# Antibody contacts on a Flavobacteriales protein-tyrosine-phosphatase

This site on a Flavobacteriales protein-tyrosine-phosphatase sets nonpolar helical surface beside aspartate-rich loops and scattered basic residues. An antibody Fv must cover the nonpolar part without stranding the neighboring charges. All structures and binding outcomes here are computed, with no affinity measurements behind them.

Target: MTTKVLMVCLGNICRSPIAEGIMCKLTNDQDFIIDSAGTANYHIGTAPDYRSIAIAALHDIDISGQKARQLTPADIDAFDHILVMDEENLSNAIAMCASEKHRDKISLITAASEVDTPYIPDPYYGEDDGFARVYELLHDCCKSWLKKYTK

Starting Fv: VH: EVQLVESGGGLVQPGGSLRLSCVASGFTKNVPFMNWVRQAPGKGLEWLSYIFNDEVSTYYADSVKGRFTISRDNAKNSMYLQMNSLRAEDTAVYYCVRTLLLKTDSLPSVILDSWGQGTLVTVSS VL: DIVMTQSPLSLPVTPGEPASISCRSSQSLENREPRYVDWYLQKPGQSPQLLIYLTSNRFSGVPDRFSGSGSGTDFTLKISRVEAEDVGVYYCMQRGPGFTFGQGTRLEIK

Computed backbone of the complex, before any changes:
Amino acid sequence: MTTKVLMVCLGNICRSPIAEGIMCKLTNDQDFIIDSAGTANYHIGTAPDYRSIAIAALHDIDISGQKARQLTPADIDAFDHILVMDEENLSNAIAMCASEKHRDKISLITAASEVDTPYIPDPYYGEDDGFARVYELLHDCCKSWLKKYTK
Amino acid sequence: EVQLVESGGGLVQPGGSLRLSCVASGFTKNVPFMNWVRQAPGKGLEWLSYIFNDEVSTYYADSVKGRFTISRDNAKNSMYLQMNSLRAEDTAVYYCVRTLLLKTDSLPSVILDSWGQGTLVTVSS
Amino acid sequence: DIVMTQSPLSLPVTPGEPASISCRSSQSLENREPRYVDWYLQKPGQSPQLLIYLTSNRFSGVPDRFSGSGSGTDFTLKISRVEAEDVGVYYCMQRGPGFTFGQGTRLEIK
């Protein structure tokens, strides 16, 4: 049985593409279908941010073939787990839910981990945390989620 | 054509400090990583640190973590290495090295494509 | 940290003969699994130059007598016929989270 996991951030160009790439590598694309989407429509059809592509490439992960897309209510039906990056993503994803079953699929990616931050910061504008920190957080969160899920 | 010029090397006592500079020609903000790599006399290459083009993402080798601080100013096409608590084993030629994101039909790769001529740091009593 | 171990450390070769250099990574971790190595050559008095990236891809301008192979933790650089201009120190390298060089293999003409 294949488990479908959707990684969600705001624009689907910085955070969720890295998370998708990490999950694909950690699962070796076995028993999982991994995808990503954004809560906004700012960047639909574009490749991930060049900075995200470069950070992933440092770790031998190819995200360059991804294209940004907007999260839809159909995604919430189709996916088993929807992992969001921050509270704004969480709120927007919950607002699309029609039922408690839908809401139960949605969680912060940080929830299964021991990272000392409640969310994955957005590195797009370079105001607080950078792309390397975002990668490290996402890697730790993806590992923790997979470990908890497979117990 | 990219050129990297290091400066700031010299003789310093153990426990001392030194600040290295690197000026790059070309499009520094499009360069994903800038690096410091050193080579002790007669020894191999040792990568020390990178700073990403966001000017805040850094990573350090264990040998220098806590003692060295890398920084980058994209507006000035410059990178710096603040070296504190210097030890005799830090004696080396220090190279400024940039990366290139090489795209192919398979996997994009980050390579160390341009190296400066190096600046010598000698830590001795 | 990843440790890259090269063998041999010194490689005297007769011109026209083949040469082979091995590189072993200390780890293949699931979260930072090293799946690729790059190879660099530092000729006497020069800065290092890229030869091979992603284990087996020759960089632009690199002669086809250079080839790379390997997987997992074991990687090899081969020179089919050594020429005088190939003298120098060869380094394997892995990336992630930083960059890690092997200790180098000095190739010399006998």

Numbering is sequential along each chain. Each mutant is built on and compared with the reference, the best design so far, which is initially the starting Fv.

## Heavy F52->Y, V56->A and S57->G

Consider heavy F52->Y, V56->A and S57->G. Relative to the reference, predicted affinity is greatly lowered.

Among these CDR-H2 positions, F52 lies against target R51, A54, I55 and F131, V56 grazes target G130, and S57 hydrogen-bonds to the backbone of target F131 and A132. The mutant has no reliable pose. Burying a hydroxyl or loosening the loop with glycine could each be costly.

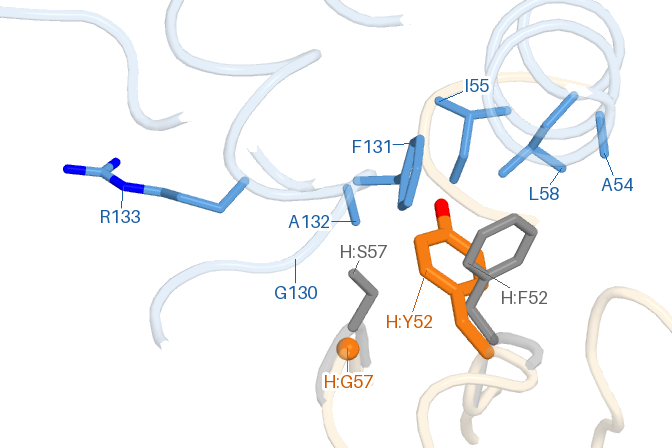
Heavy F52->Y and S57->G are overlaid on the reference pose near target A54, I55 and F131, with old side chains gray, new ones orange and target residues blue. Throughout, dashed lines are the polar contacts of just the one model drawn; the discussion ignores those that don't recur across predictions.

## Heavy F52->Y and L107->K

The binder bearing heavy F52->Y and L107->K is predicted to stick far worse than the reference.

L107, in CDR-H3, rests against target D60 and D62, where lysine looks electrostatically suitable. Yet no dependable pose emerges. The recurring tyrosine is a suspect, though its effect is not isolated.

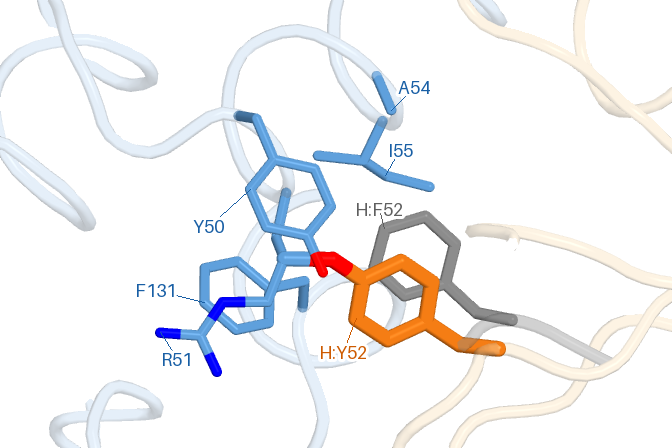
Heavy F52->Y is shown with target R51, A54, I55 and F131.

## Heavy S57->T and P108->L

As a variant of the reference, heavy S57->T with P108->L is a stronger binder in the prediction.

In CDR-H3, leucine keeps proline's contact with target D62 and also reaches target A57, plausibly covering more nonpolar surface. T57 gives up serine's hydrogen bonds, but heavy T58 gains a backbone bond to target D128, and heavy K103 a salt bridge to target D62. Both edits enter the reference.

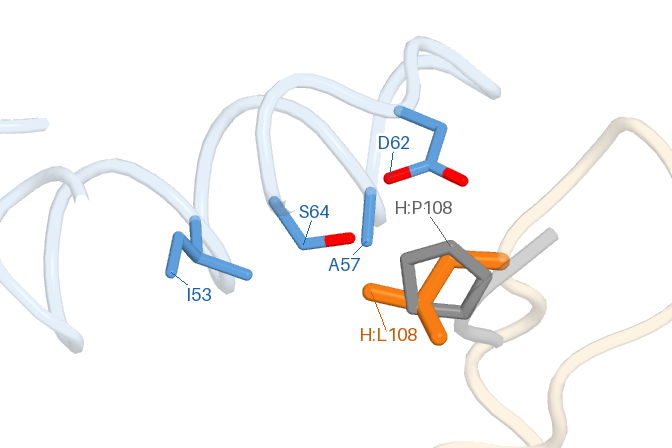
Heavy P108->L is shown with target I53, A57, D62 and S64.

## Heavy L108->F and light N31->S

After heavy L108->F and light N31->S, the binder likely binds much more loosely.

Heavy L108 fits against target A57 and D62, while light N31, in CDR-L1, touches target L26. The mutant cannot be placed with confidence. The rigid ring may be too bulky, or the shorter serine may give up a useful contact.

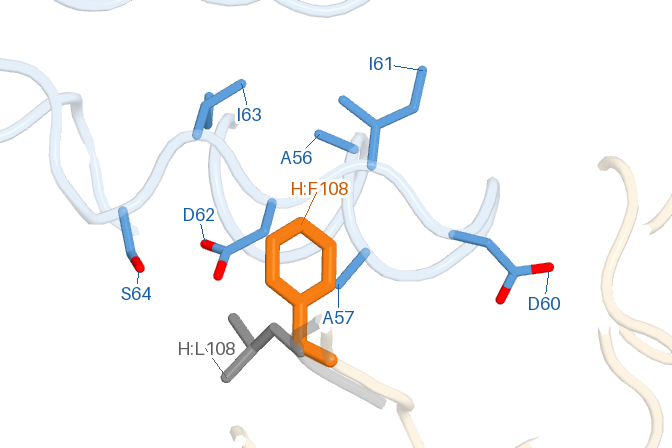
Heavy L108->F is overlaid on the reference pose near target A57 and D62.

## Heavy T58->Y and light R35->S

Predicted binding after heavy T58->Y and light R35->S is much weaker.

In CDR-H2, tyrosine lies against target D128 and hydrogen-bonds to it, but threonine's backbone-to-backbone bond is gone. In CDR-L1, serine removes a positive charge near target K25 and only brushes target D60. That relief should help, so the lost backbone bond may matter, although the contacts hardly explain so large a drop.

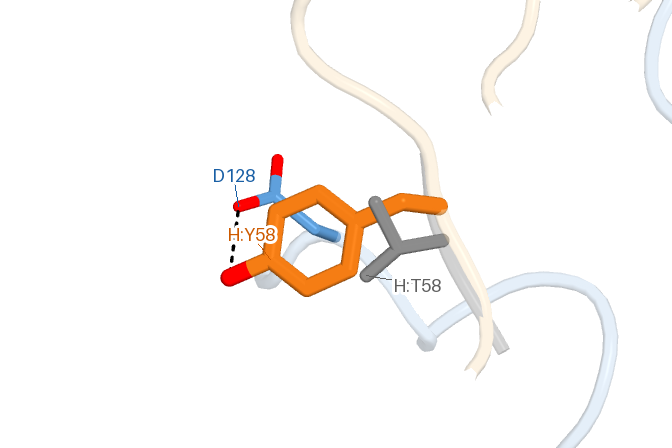
Heavy T58->Y is shown with target D128.

## Heavy N53->P, V56->T and L102->V

Consider heavy N53->P, V56->T and L102->V. Relative to the reference, predicted affinity is raised.

In CDR-H2, N53 has no lasting contact, whereas proline meets target Y50 as heavy P32 loses it. Threonine sits more lightly than valine on target G126 and E127 and skims target D128. Position 102, in CDR-H3, has no stable contact either way. Proline may steady the loop, and threonine may better suit its acidic surroundings. All three edits are carried forward.

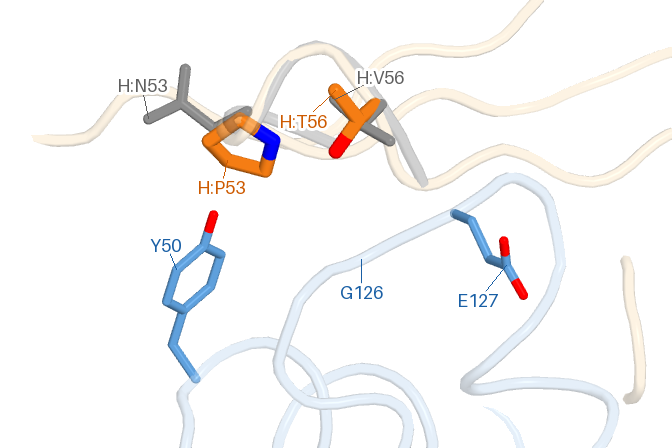
Heavy V56->T and N53->P are shown with target Y50, G126 and E127.

## Heavy T58->K and L108->K

The binder bearing heavy T58->K and L108->K is predicted to stick worse than the reference.

K58 leans on target D128, but its backbone bond moves from that residue to target D129. K108 keeps leucine's backbone bond to target I61 and contact with target D62, adds a hydrogen bond to target S64, and loses target A57. Neither lysine forms a salt bridge, so the added charges may not repay the lost nonpolar contact.

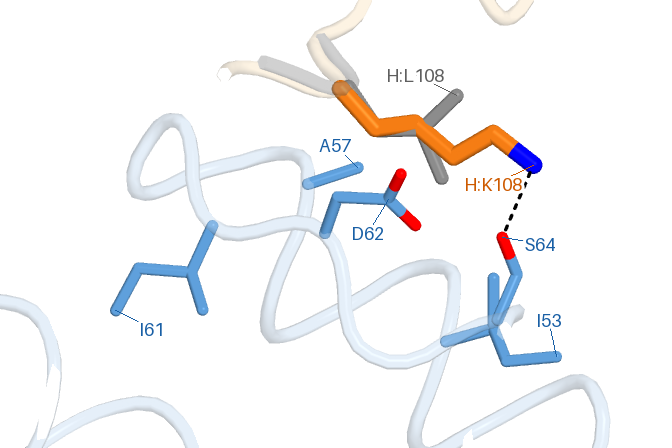
Heavy L108->K is shown with target A57, I61, D62 and S64.

## Heavy Y59->A and light P97->T

As a variant of the reference, heavy Y59->A with light P97->T is a far weaker binder in the prediction.

Heavy Y59, in CDR-H2, covers target A132. Light P97, in CDR-L3, only grazes target L58, H59 and E136. No trustworthy pose results, perhaps because the aromatic cover or proline's restraint on the loop is gone.

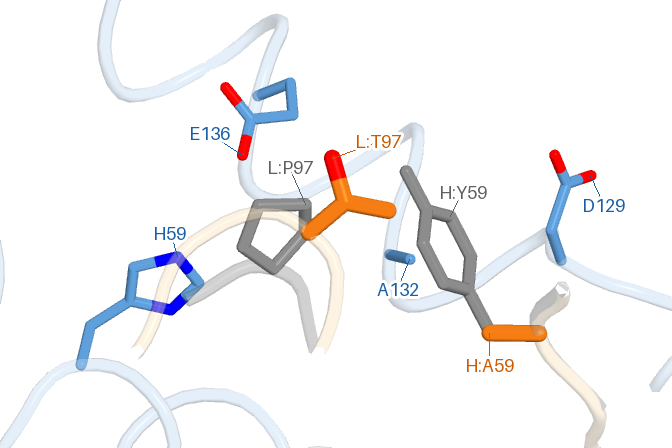
Light P97->T and heavy Y59->A are overlaid on the reference pose near target H59, D129, A132 and E136.

## Light P34->Y and P97->L

After light P34->Y and P97->L, the binder likely binds far more loosely.

P34, in CDR-L1, rests against target K25, and P97 lies at the edge of the interface. The mutant's placement is uncertain. Replacing both prolines with larger residues could alter loop shape or crowd the target.

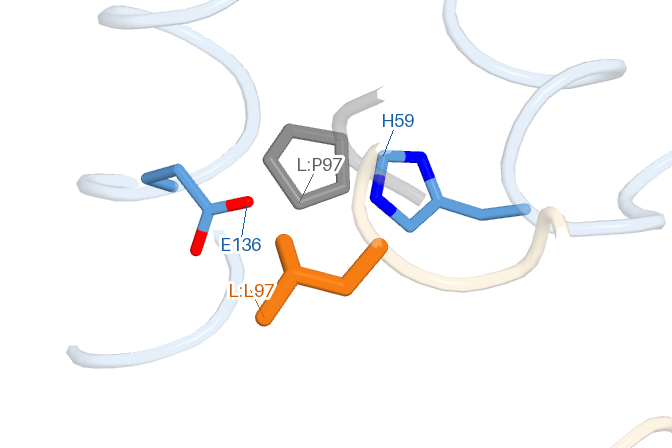
Light P97->L is overlaid on the reference pose near target H59 and E136.

## Heavy Y50->H, heavy S109->N and light E33->D

Predicted binding after heavy Y50->H, heavy S109->N and light E33->D is much weaker.

Light E33, in CDR-L1, lies against target L26, salt-bridges to target K25 and hydrogen-bonds to target H139. Aspartate, apparently too short, merely brushes target K25 and N28. Heavy H50, in CDR-H2, keeps little of tyrosine's contact with target L58, and heavy N109, in CDR-H3, loses serine's hydrogen bond to target D60. Any of these losses could contribute.

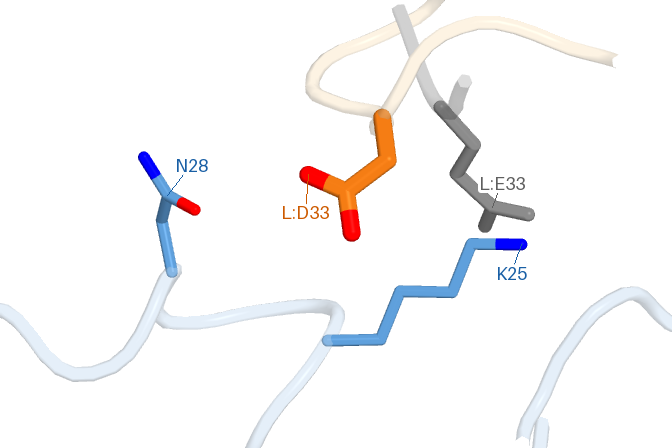
Light E33->D is shown near target K25 and N28, with the old binder overlaid on the new pose.

## Heavy L107->I, heavy S109->M and light R95->I

Consider heavy L107->I, heavy S109->M and light R95->I. Relative to the reference, predicted affinity is sharply lowered.

Heavy L107 now only skims target D60 and D62. Heavy S109 hydrogen-bonds to target D60, and light R95, in CDR-L3, salt-bridges to it while touching target L58. The mutant has no reliable pose, plausibly because nonpolar side chains cannot satisfy that carboxylate.

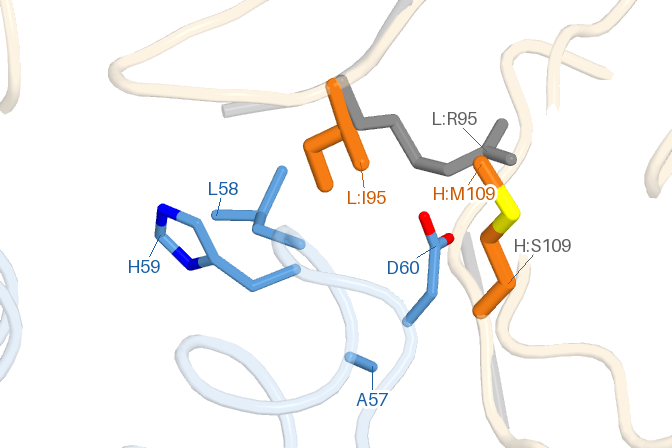
Light R95->I and heavy S109->M are overlaid on the reference pose near target L58 and D60.

## Heavy F52->Y and T58->K

The binder bearing heavy F52->Y and T58->K is predicted to stick much worse than the reference.

F52 sits against target R51, A54 and I55, and T58 makes its backbone bond to target D128. No convincing pose emerges. K58 retains a pose when paired with K108, which suggests that the tyrosine hydroxyl is the greater problem.

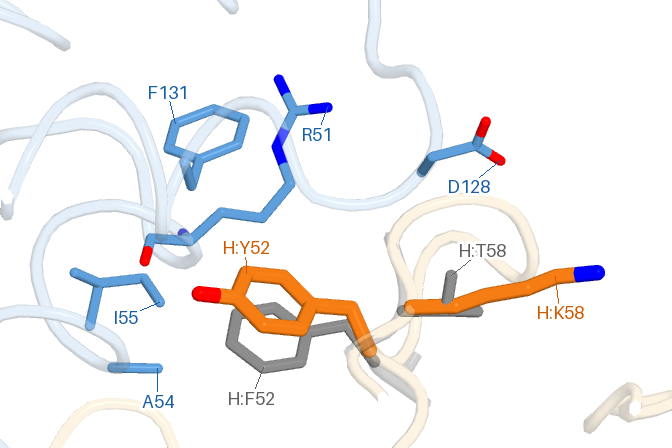
Heavy F52->Y and T58->K are overlaid on the reference pose near target R51, A54, I55 and D128.

## Light L29->S and R95->K

As a variant of the reference, light L29->S with R95->K is a stronger binder in the prediction.

Lysine preserves the salt bridge to target D60 but loses arginine's contact with target L58, and light G96 loses its backbone bond to that leucine. Position 29, in CDR-L1, has no persistent contact before or after. The contacts do not explain the gain. Both edits join the reference.

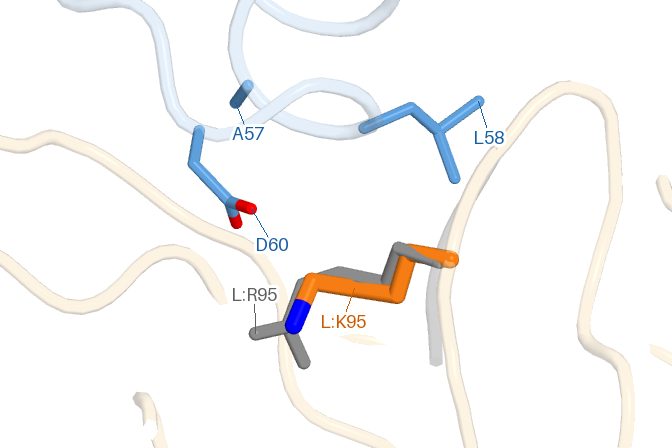
Light R95->K is shown with target A57, L58 and D60.

## Heavy Y50->D and light E33->D

After heavy Y50->D and light E33->D, the binder likely binds much more loosely.

The pose changes. Heavy D50 hydrogen-bonds to target H43 instead of covering target L58. Light D33 grazes target I44 and R69, having left target K25, L26 and H139. Charge is probably unsuitable beside the leucine, and the shorter acid may again lack reach.

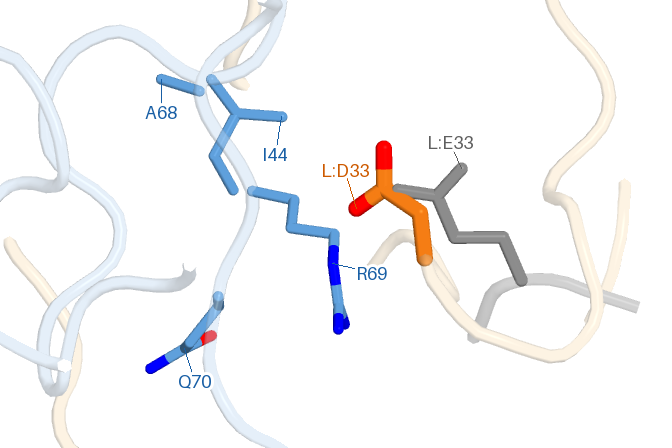
Light E33->D is shown near target I44 and R69, with the old binder overlaid on the new pose.

## Light P34->Q and Y36->F

Predicted binding after light P34->Q and Y36->F is about the same.

In CDR-L1, glutamine touches target K25 more lightly than proline, while phenylalanine keeps tyrosine's contact with target D60. Neither the proline nor the hydroxyl appears essential. The reference is unchanged.

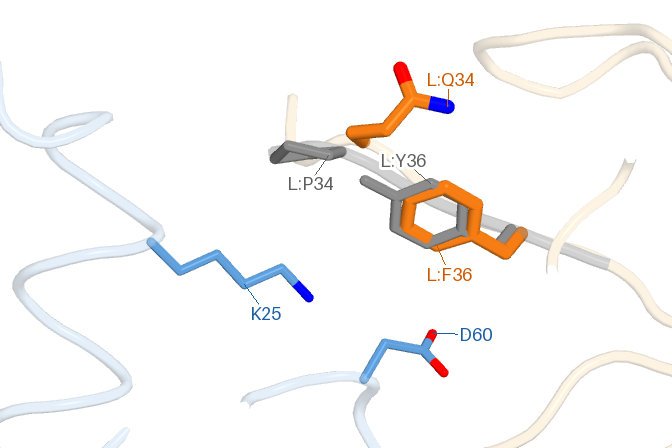
Light Y36->F and P34->Q are shown with target K25 and D60.

## The resulting design

The best design carries heavy N53->P, V56->T, S57->T, L102->V and P108->L, plus light L29->S and R95->K. It has a confidently modelled interface and is predicted to bind far better than the starting Fv.

Final Fv: VH: EVQLVESGGGLVQPGGSLRLSCVASGFTKNVPFMNWVRQAPGKGLEWLSYIFPDETTTYYADSVKGRFTISRDNAKNSMYLQMNSLRAEDTAVYYCVRTLLVKTDSLLSVILDSWGQGTLVTVSS VL: DIVMTQSPLSLPVTPGEPASISCRSSQSSENREPRYVDWYLQKPGQSPQLLIYLTSNRFSGVPDRFSGSGSGTDFTLKISRVEAEDVGVYYCMQKGPGFTFGQGTRLEIK

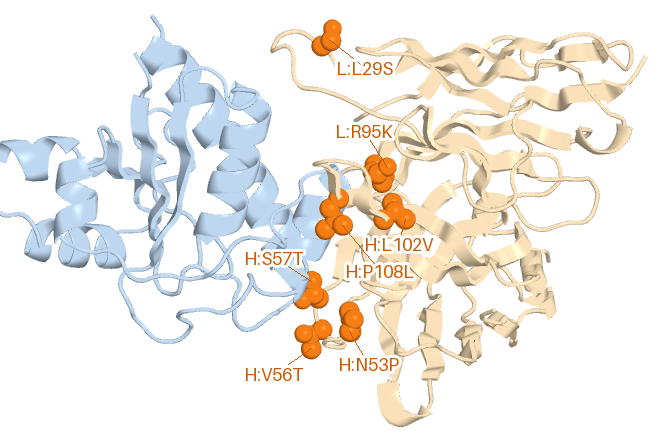
The final complex shows the target in pale blue and the binder in pale orange, with side chains that differ from the start as orange spheres.

## What this target wants

The predictions favor nonpolar cover over target A54, I55, A57 and L58, supplied by heavy F33, Y50, F52, L108 and V110 and light F99. Heavy P53 and Y59 extend that cover to target Y50 and A132.

Around this patch, they favor specific polar partners. Target D60 takes a positive charge at light 95 and a small hydrogen-bond donor at heavy 109. Target D62 pairs with heavy K103, and target R51 with heavy D54. Target D128 takes backbone bonds from heavy T56 and T58, while target K25 and H139 suit the reach of light E33.

Because every mutant combines edits, individual cautions remain inferences. The predictions disfavor tyrosine at heavy 52, aspartate at light 33, histidine or aspartate at heavy 50, phenylalanine or lysine at heavy 108, long or bulky residues at heavy 58, replacement of light P97, and loss of the polar partners of target D60.